User: What surface does this minibinder cover on its target, a phage envelope protein from Enterobacteriaceae?

Target: MELLDMLRDYFEQVRSNSDFLSFLKELRSNNISYYIYFVSTGNVKFVTTTDAFVSMKSNRTILRVNSATCAGKVRLAARRHFTGVTTYDQYCRELARAGVFKWVVDLSDNTRQYWSQDNTILHVENVIQPR

Binder: MTIEVKVDDYRVEIPLPDASDDGDRVVSGFLREVKNFSRERIAILKQALKAMLEAYADPGSGKPSPAAFTPKEREVLQRVLEEVQKLL

Predicted complex (target, then binder):
Amino acid sequence: MELLDMLRDYFEQVRSNSDFLSFLKELRSNNISYYIYFVSTGNVKFVTTTDAFVSMKSNRTILRVNSATCAGKVRLAARRHFTGVTTYDQYCRELARAGVFKWVVDLSDNTRQYWSQDNTILHVENVIQPR
Amino acid sequence: MTIEVKVDDYRVEIPLPDASDDGDRVVSGFLREVKNFSRERIAILKQALKAMLEAYADPGSGKPSPAAFTPKEREVLQRVLEEVQKLL
Repeated sequence: MELLDMLRDYFEQVRSNSDFLSFLKELRSNNISYYIYFVSTGNVKFVTTTDAFVSMKSNRTILRVNSATCAGKVRLAARRHFTGVTTYDQYCRELARAGVFKWVVDLSDNTRQYWSQDNTILHVENVIQPR
Repeated sequence: MTIEVKVDDYRVEIPLPDASDDGDRVVSGFLREVKNFSRERIAILKQALKAMLEAYADPGSGKPSPAAFTPKEREVLQRVLEEVQKLL
């Protein structure tokens, strides 16, 4: 599918901030309201404005998400990644150690929400300036 | 049809039931396969099952998506998740 191919290209190849803003544009043009990245599996679920969805499987190694959570570690992992210190793989591993089970990018309010496996929000940031 | 869960270098497959399958046999067969896993592997398996259940759940306001687990598949996988949790 065209949308699935675009999403796969983003998560496999795109790492810059300008590429992310272009990705958000493509998501909006395809009526995506939000997506969920699952830290443990690397799977991604995209949900449209009409609640249709597509789920994209990952071949990534499964990461154990720590049952103990620490919001400070989540904020640090995000800051390190979005200031260019860590790779995407390192970002995911740091998030898993901080107790992040999934993150949600919500296109209606331009947020990224980091969630624990017991559905507690650990950190929220703006995707235009993720800090 | 099966769901593959990769834990380290080991692969576990969960057969997805059709409407006529005995869910108890599916759950029991899976538990026999994983009974000797370490606690670490069981913890990883639990989290992968939780993620898959959410990844293929209908968001809840439209017509059922053909990509979603059927009610029977969802019931069986939720039972597997519950039994896996008891091993921890």

Reply: It covers several strands and their adjoining loops. The binder's second helix runs from target I62, R64 and V65 across F101, F38 and K102, and the following loop lies over target V47, D51 and F53. All structures and binding effects here, however believable, are computed rather than measured.

User: Tighter or looser binding after the binder changes K50W/E54Y/A55V?

Reply: Far looser, by prediction, so the starting binder remains the parent sequence. The changes remove E54's salt bridge to target K102 and add bulk near target F38 and F101. The variant cannot be placed reliably, and no single change can be blamed.

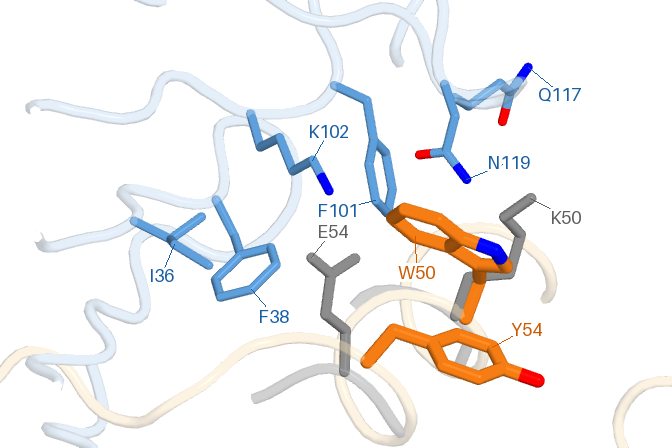
E54Y and K50W on the parent's pose near target F38, F101 and K102, with old side chains gray, new ones orange and target residues blue. The close-ups each come from a single predicted structure, whose polar contacts are dashed; the text follows the consensus of the predictions, so the two can differ.

User: State how I44L/P59L alters the interaction with the target.

Reply: The predicted interaction is enhanced, and this becomes the parent sequence. L44 keeps isoleucine's contacts with target I62 and R64, while L59 retains target V47 and D51 but leaves F53. Binder V5, K6 and V7 now engage target I62, K6 through a backbone hydrogen bond, although K50 loses its hold on target F101 and Q117.

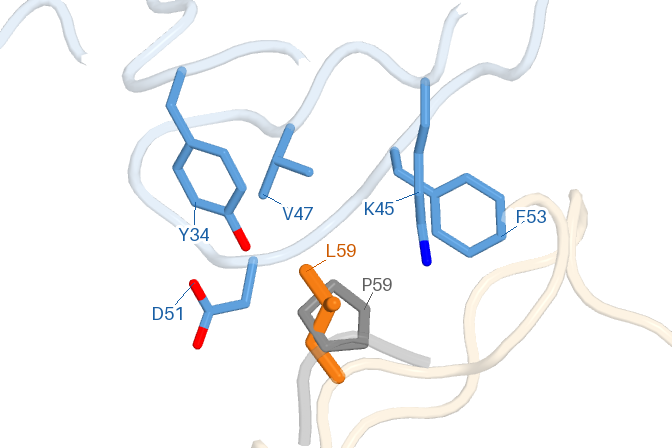
P59L beside target V47, D51 and F53.

User: Following L59K, how does the binder compare with the parent sequence?

Reply: It is predicted to bind far worse, with no dependable placement. Leucine rests against target V47 and D51. Lysine might seem to suit the aspartate, but nonpolar contact with the valine probably matters more.

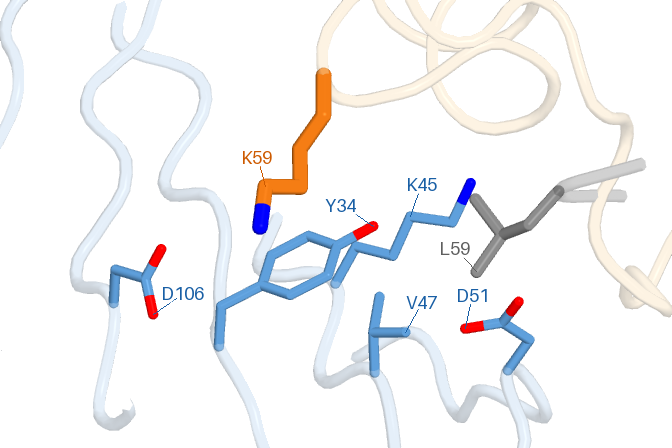
L59K on the parent's pose near target K45, V47 and D51.

User: Does E54R/A57S/L59Q weaken binding?

Reply: Yes, greatly, in the prediction, and the binding geometry becomes uncertain. Arginine puts a positive charge where E54 pairs with target K102, and glutamine makes the contact with target V47 polar; either could hurt. A57 bonds to target K45 through its backbone, which serine could in principle preserve.

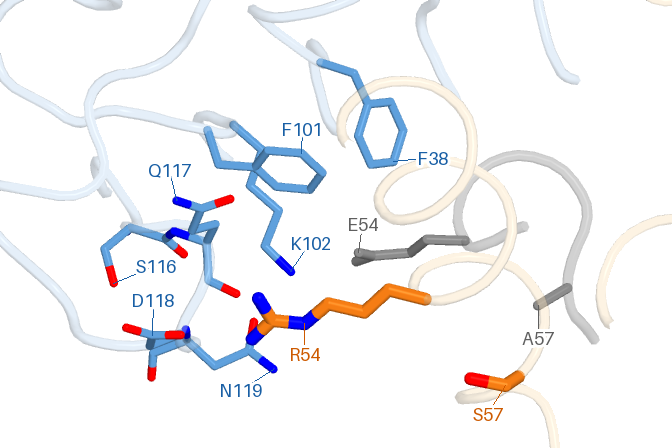
E54R and A57S on the parent's pose, with target F38, F101 and K102.

User: Tighter or looser after M52F?

Reply: Tighter, as modelled, and the change is kept. Methionine only grazes target N43, whereas phenylalanine settles against target T41. The rigid ring plausibly fills that space better.

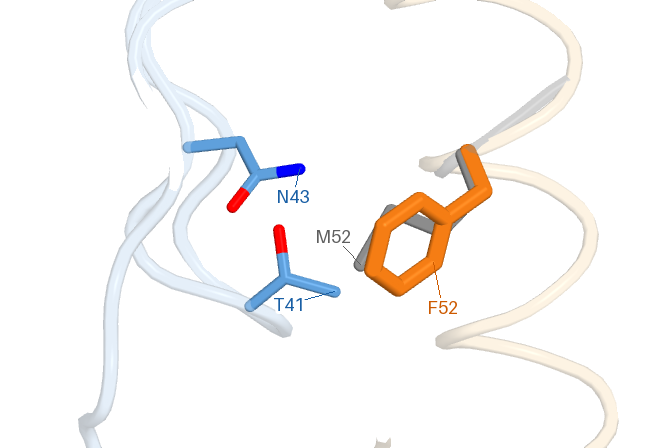
M52F beside target T41 and N43.

User: How does L44I/D58N/S61V alter the interaction?

Reply: The predicted interaction is greatly diminished. In the parent sequence, L44 meets target I62 and R64, D58 brushes target F53, and S61 touches target D51. Without a trustworthy structure for the variant, the cause stays open.

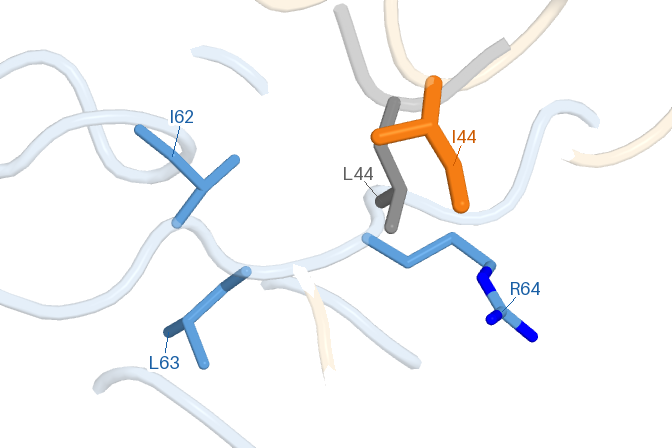
L44I beside target I62, L63 and R64.

User: Following L45F/A48T, how does binding compare?

Reply: It is computed to be far worse. A48 sits against target I62, but threonine only skims it, and F45 finds no lasting partner. Binder V5 and K6 also lose their contacts with I62, despite gains elsewhere around target F101. The added bulk may displace the binder's first strand.

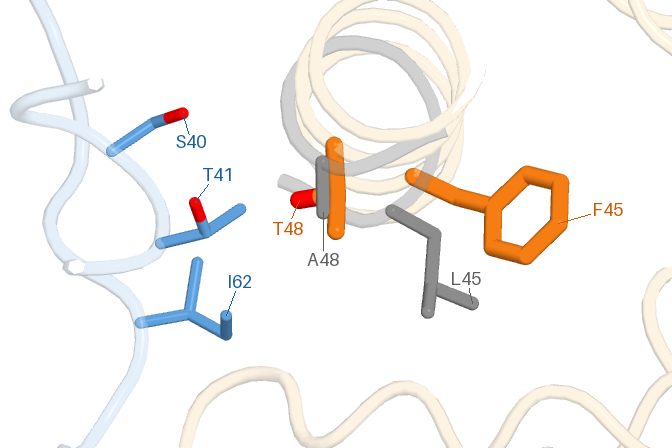
A48T and L45F with target S40, T41 and I62.

User: Does A55Q weaken binding?

Reply: Yes, it is predicted to. Glutamine keeps alanine's contact with target F38 and adds a hydrogen bond to target N43, but binder F52 leaves target T41 and binder V7 leaves target I62. The longer side chain seems to gain contacts at other residues' expense.

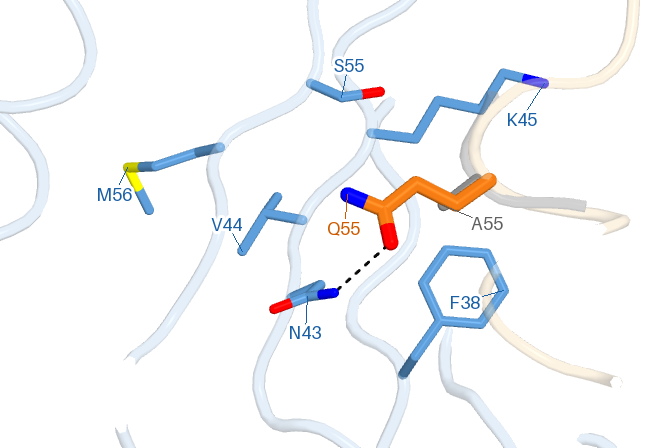
A55Q among target F38, N43, K45 and S55.

User: Tighter or looser after A43I/K50I/K63D?

Reply: Tighter, by prediction, making this the new parent sequence. I43 reaches target R64, which alanine does not, and I50 lies against target F101, which lysine hardly meets. Position 63 has no stable contact either way. Binder E4 and F52 also pick up target K57. Better nonpolar packing is a reasonable explanation, though no change is isolated.

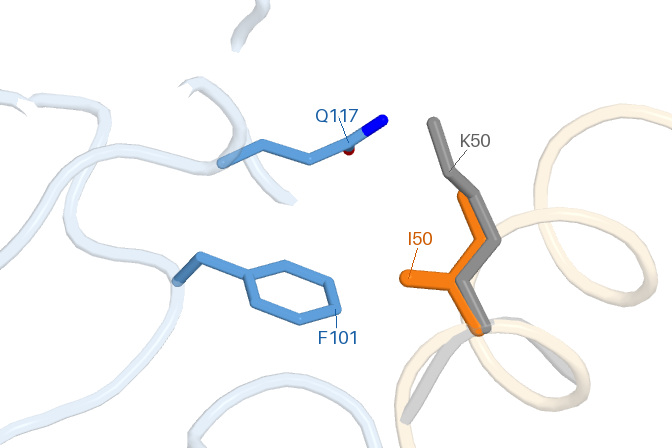
K50I beside target F101 and Q117.

User: State how I3Y/I43Y alters the interaction.

Reply: The modelled interaction is diminished. Y43 keeps the contact with target R64. Y3 bonds to target N43 and leans on K57, which I3 only brushes, but binder E4 and F52 lose that lysine. The tyrosine may compete with them for it.

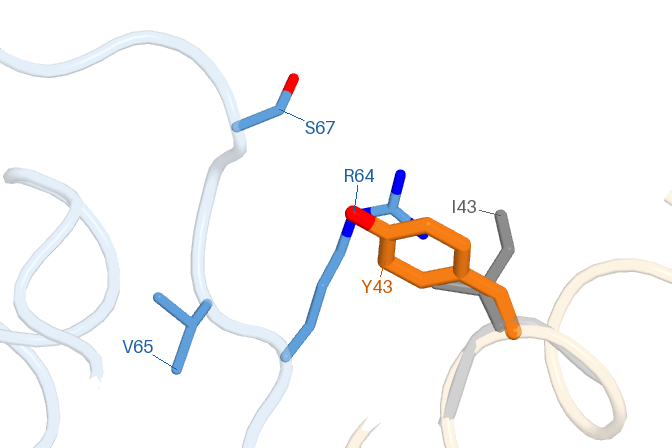
I43Y beside target R64, V65 and S67.

User: Following L44I alone, how does the binder compare with the parent sequence?

Reply: It is expected to bind comparably, and leucine stays. Both isomers touch target I62 and R64, and binder Q47 regains a hydrogen bond to target Q117 without evident benefit. This hints that the earlier variants swapping these isomers owe their outcomes to their other changes.

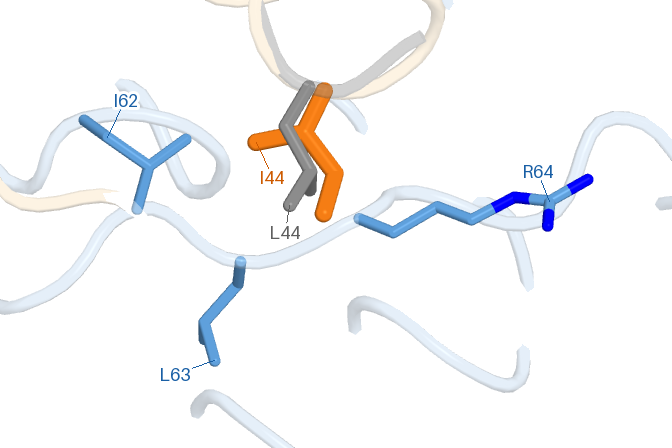
L44I with target I62, L63 and R64.

User: Does K6A/E54Y/A68P weaken binding?

Reply: Yes, predicted binding falls sharply, and no reliable arrangement emerges. The variant removes the lysine side chain lying on target T61 and the salt bridge to target K102, and puts proline where A68 meets target F53. Any of these could contribute.

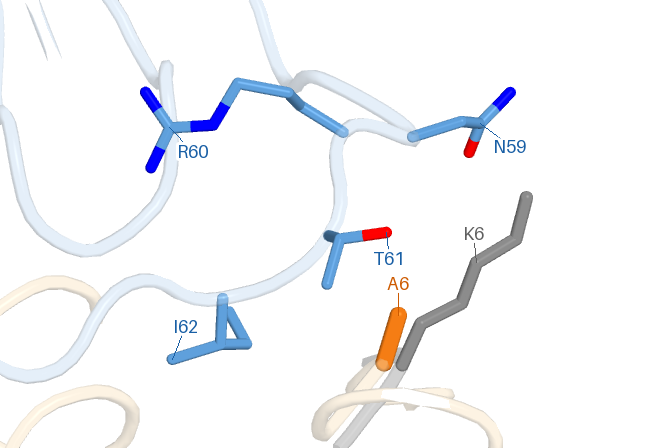
K6A beside target N59, T61 and I62.

User: Tighter or looser after A51D/A67R?

Reply: Far looser, as computed. A51 nestles against target F38 and F101, while aspartate keeps only F38. R67 loses alanine's contact with target F53. Both changes bring charge to aromatic surfaces, which probably favor small nonpolar partners.

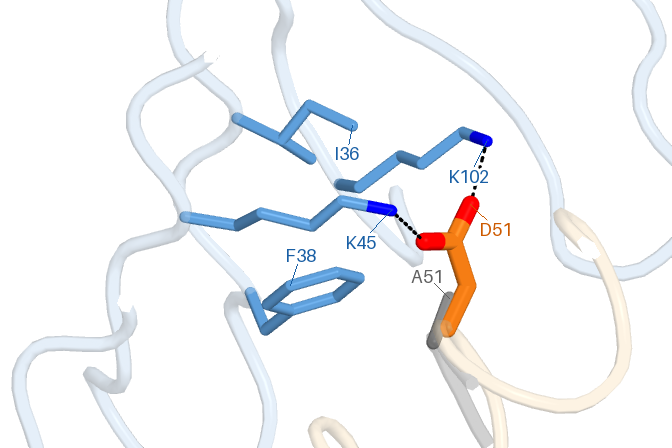
A51D near target I36, F38 and K102, with the old binder laid onto the new pose.

User: How does F52L/A57I alter the interaction?

Reply: It is greatly diminished in the prediction. F52 spans target T41, N43 and K57, whereas leucine scarcely reaches N43, and the binder's first strand loses hydrogen bonds to target K57 and N59. I57 keeps the backbone bond to target K45. Losing the ring may matter, but so may isoleucine's bulk.

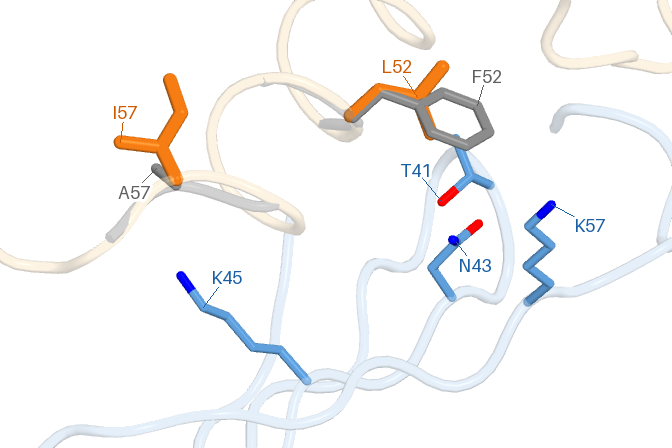
F52L and A57I with target T41, N43, K45 and K57.

User: Following A55M, how does binding compare?

Reply: It is predicted to be worse than the parent's. Methionine keeps target F38 and extends to N43 and K57, but binder F52 loses target T41 and N43. As with glutamine, a long side chain here appears to crowd the ring.

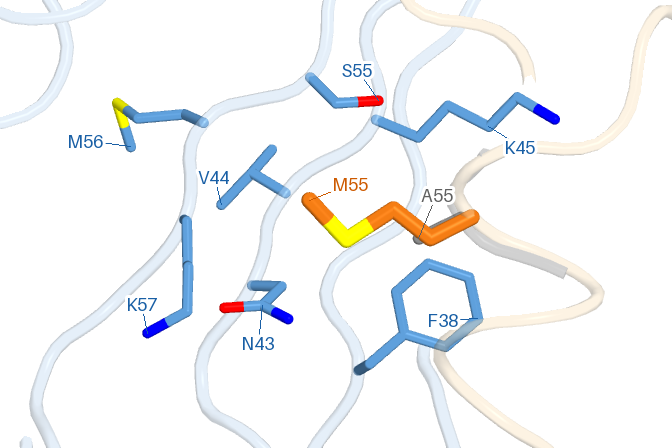
A55M among target F38, N43, S55 and K57.

User: Does L44E/F52M/D58E weaken binding?

Reply: Yes, severely, by prediction, leaving no credible pose to inspect. The variant puts a charge beside target I62 and removes the ring covering target T41, N43 and K57, both plausible costs. D58 has only a glancing contact with target F53 to lose.

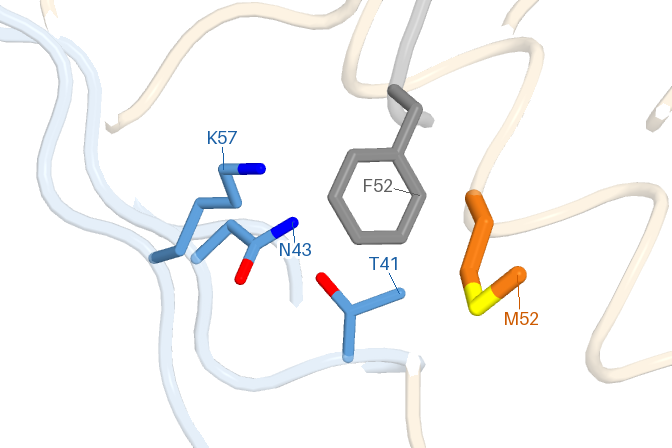
F52M beside target T41, N43 and K57.

User: Tighter or looser after L44E/Q47M?

Reply: Far looser, as modelled. E44 keeps target R64 but loses I62, while M47 still touches target V65 without glutamine's hydrogen bond to its backbone. Binder E4 and F52 also lose target K57. Each change seems a poor chemical match, though their effects cannot be separated.

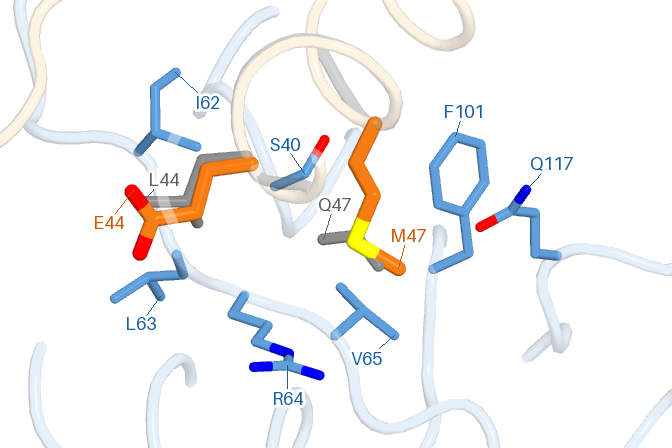
Q47M and L44E with target I62, R64 and V65.

User: Which design comes out best overall?

Reply: The one carrying A43I/I44L/K50I/M52F/P59L/K63D, which has a confidently modelled interface and is predicted to bind far better than the start.

Its sequence is: MTIEVKVDDYRVEIPLPDASDDGDRVVSGFLREVKNFSRERIILLKQALIAFLEAYADLGSGDPSPAAFTPKEREVLQRVLEEVQKLL

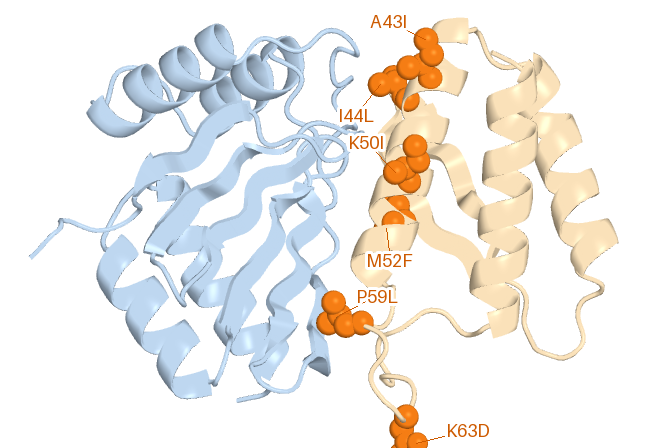
The whole complex, with the target pale blue, the binder pale orange and side chains that differ from the start as orange spheres.

User: What does this target want from a binder?

Reply: The predictions favor a largely nonpolar helix face with large and small side chains in particular places. Single changes give the clearest support: phenylalanine at binder position 52 against target T41, N43 and K57, a small alanine at 55 against target F38, and leucine rather than lysine at 59 beside target V47. At binder position 44, leucine and isoleucine serve about equally against target I62 and R64.

Combined changes more tentatively favor isoleucines at binder positions 43 and 50, meeting target R64 and F101, and alanines at 48, 51, 67 and 68 against the target's nonpolar side chains. The favored design also keeps E54's salt bridge to target K102, Q47's hydrogen bond to the backbone of target V65, and the first strand's backbone pairing with target I62.

The predictions argue against new charges on the nonpolar patches and long side chains at binder position 55, and every variant replacing E54 fares badly, though always alongside other changes. Added contacts appear to help little when they displace existing ones.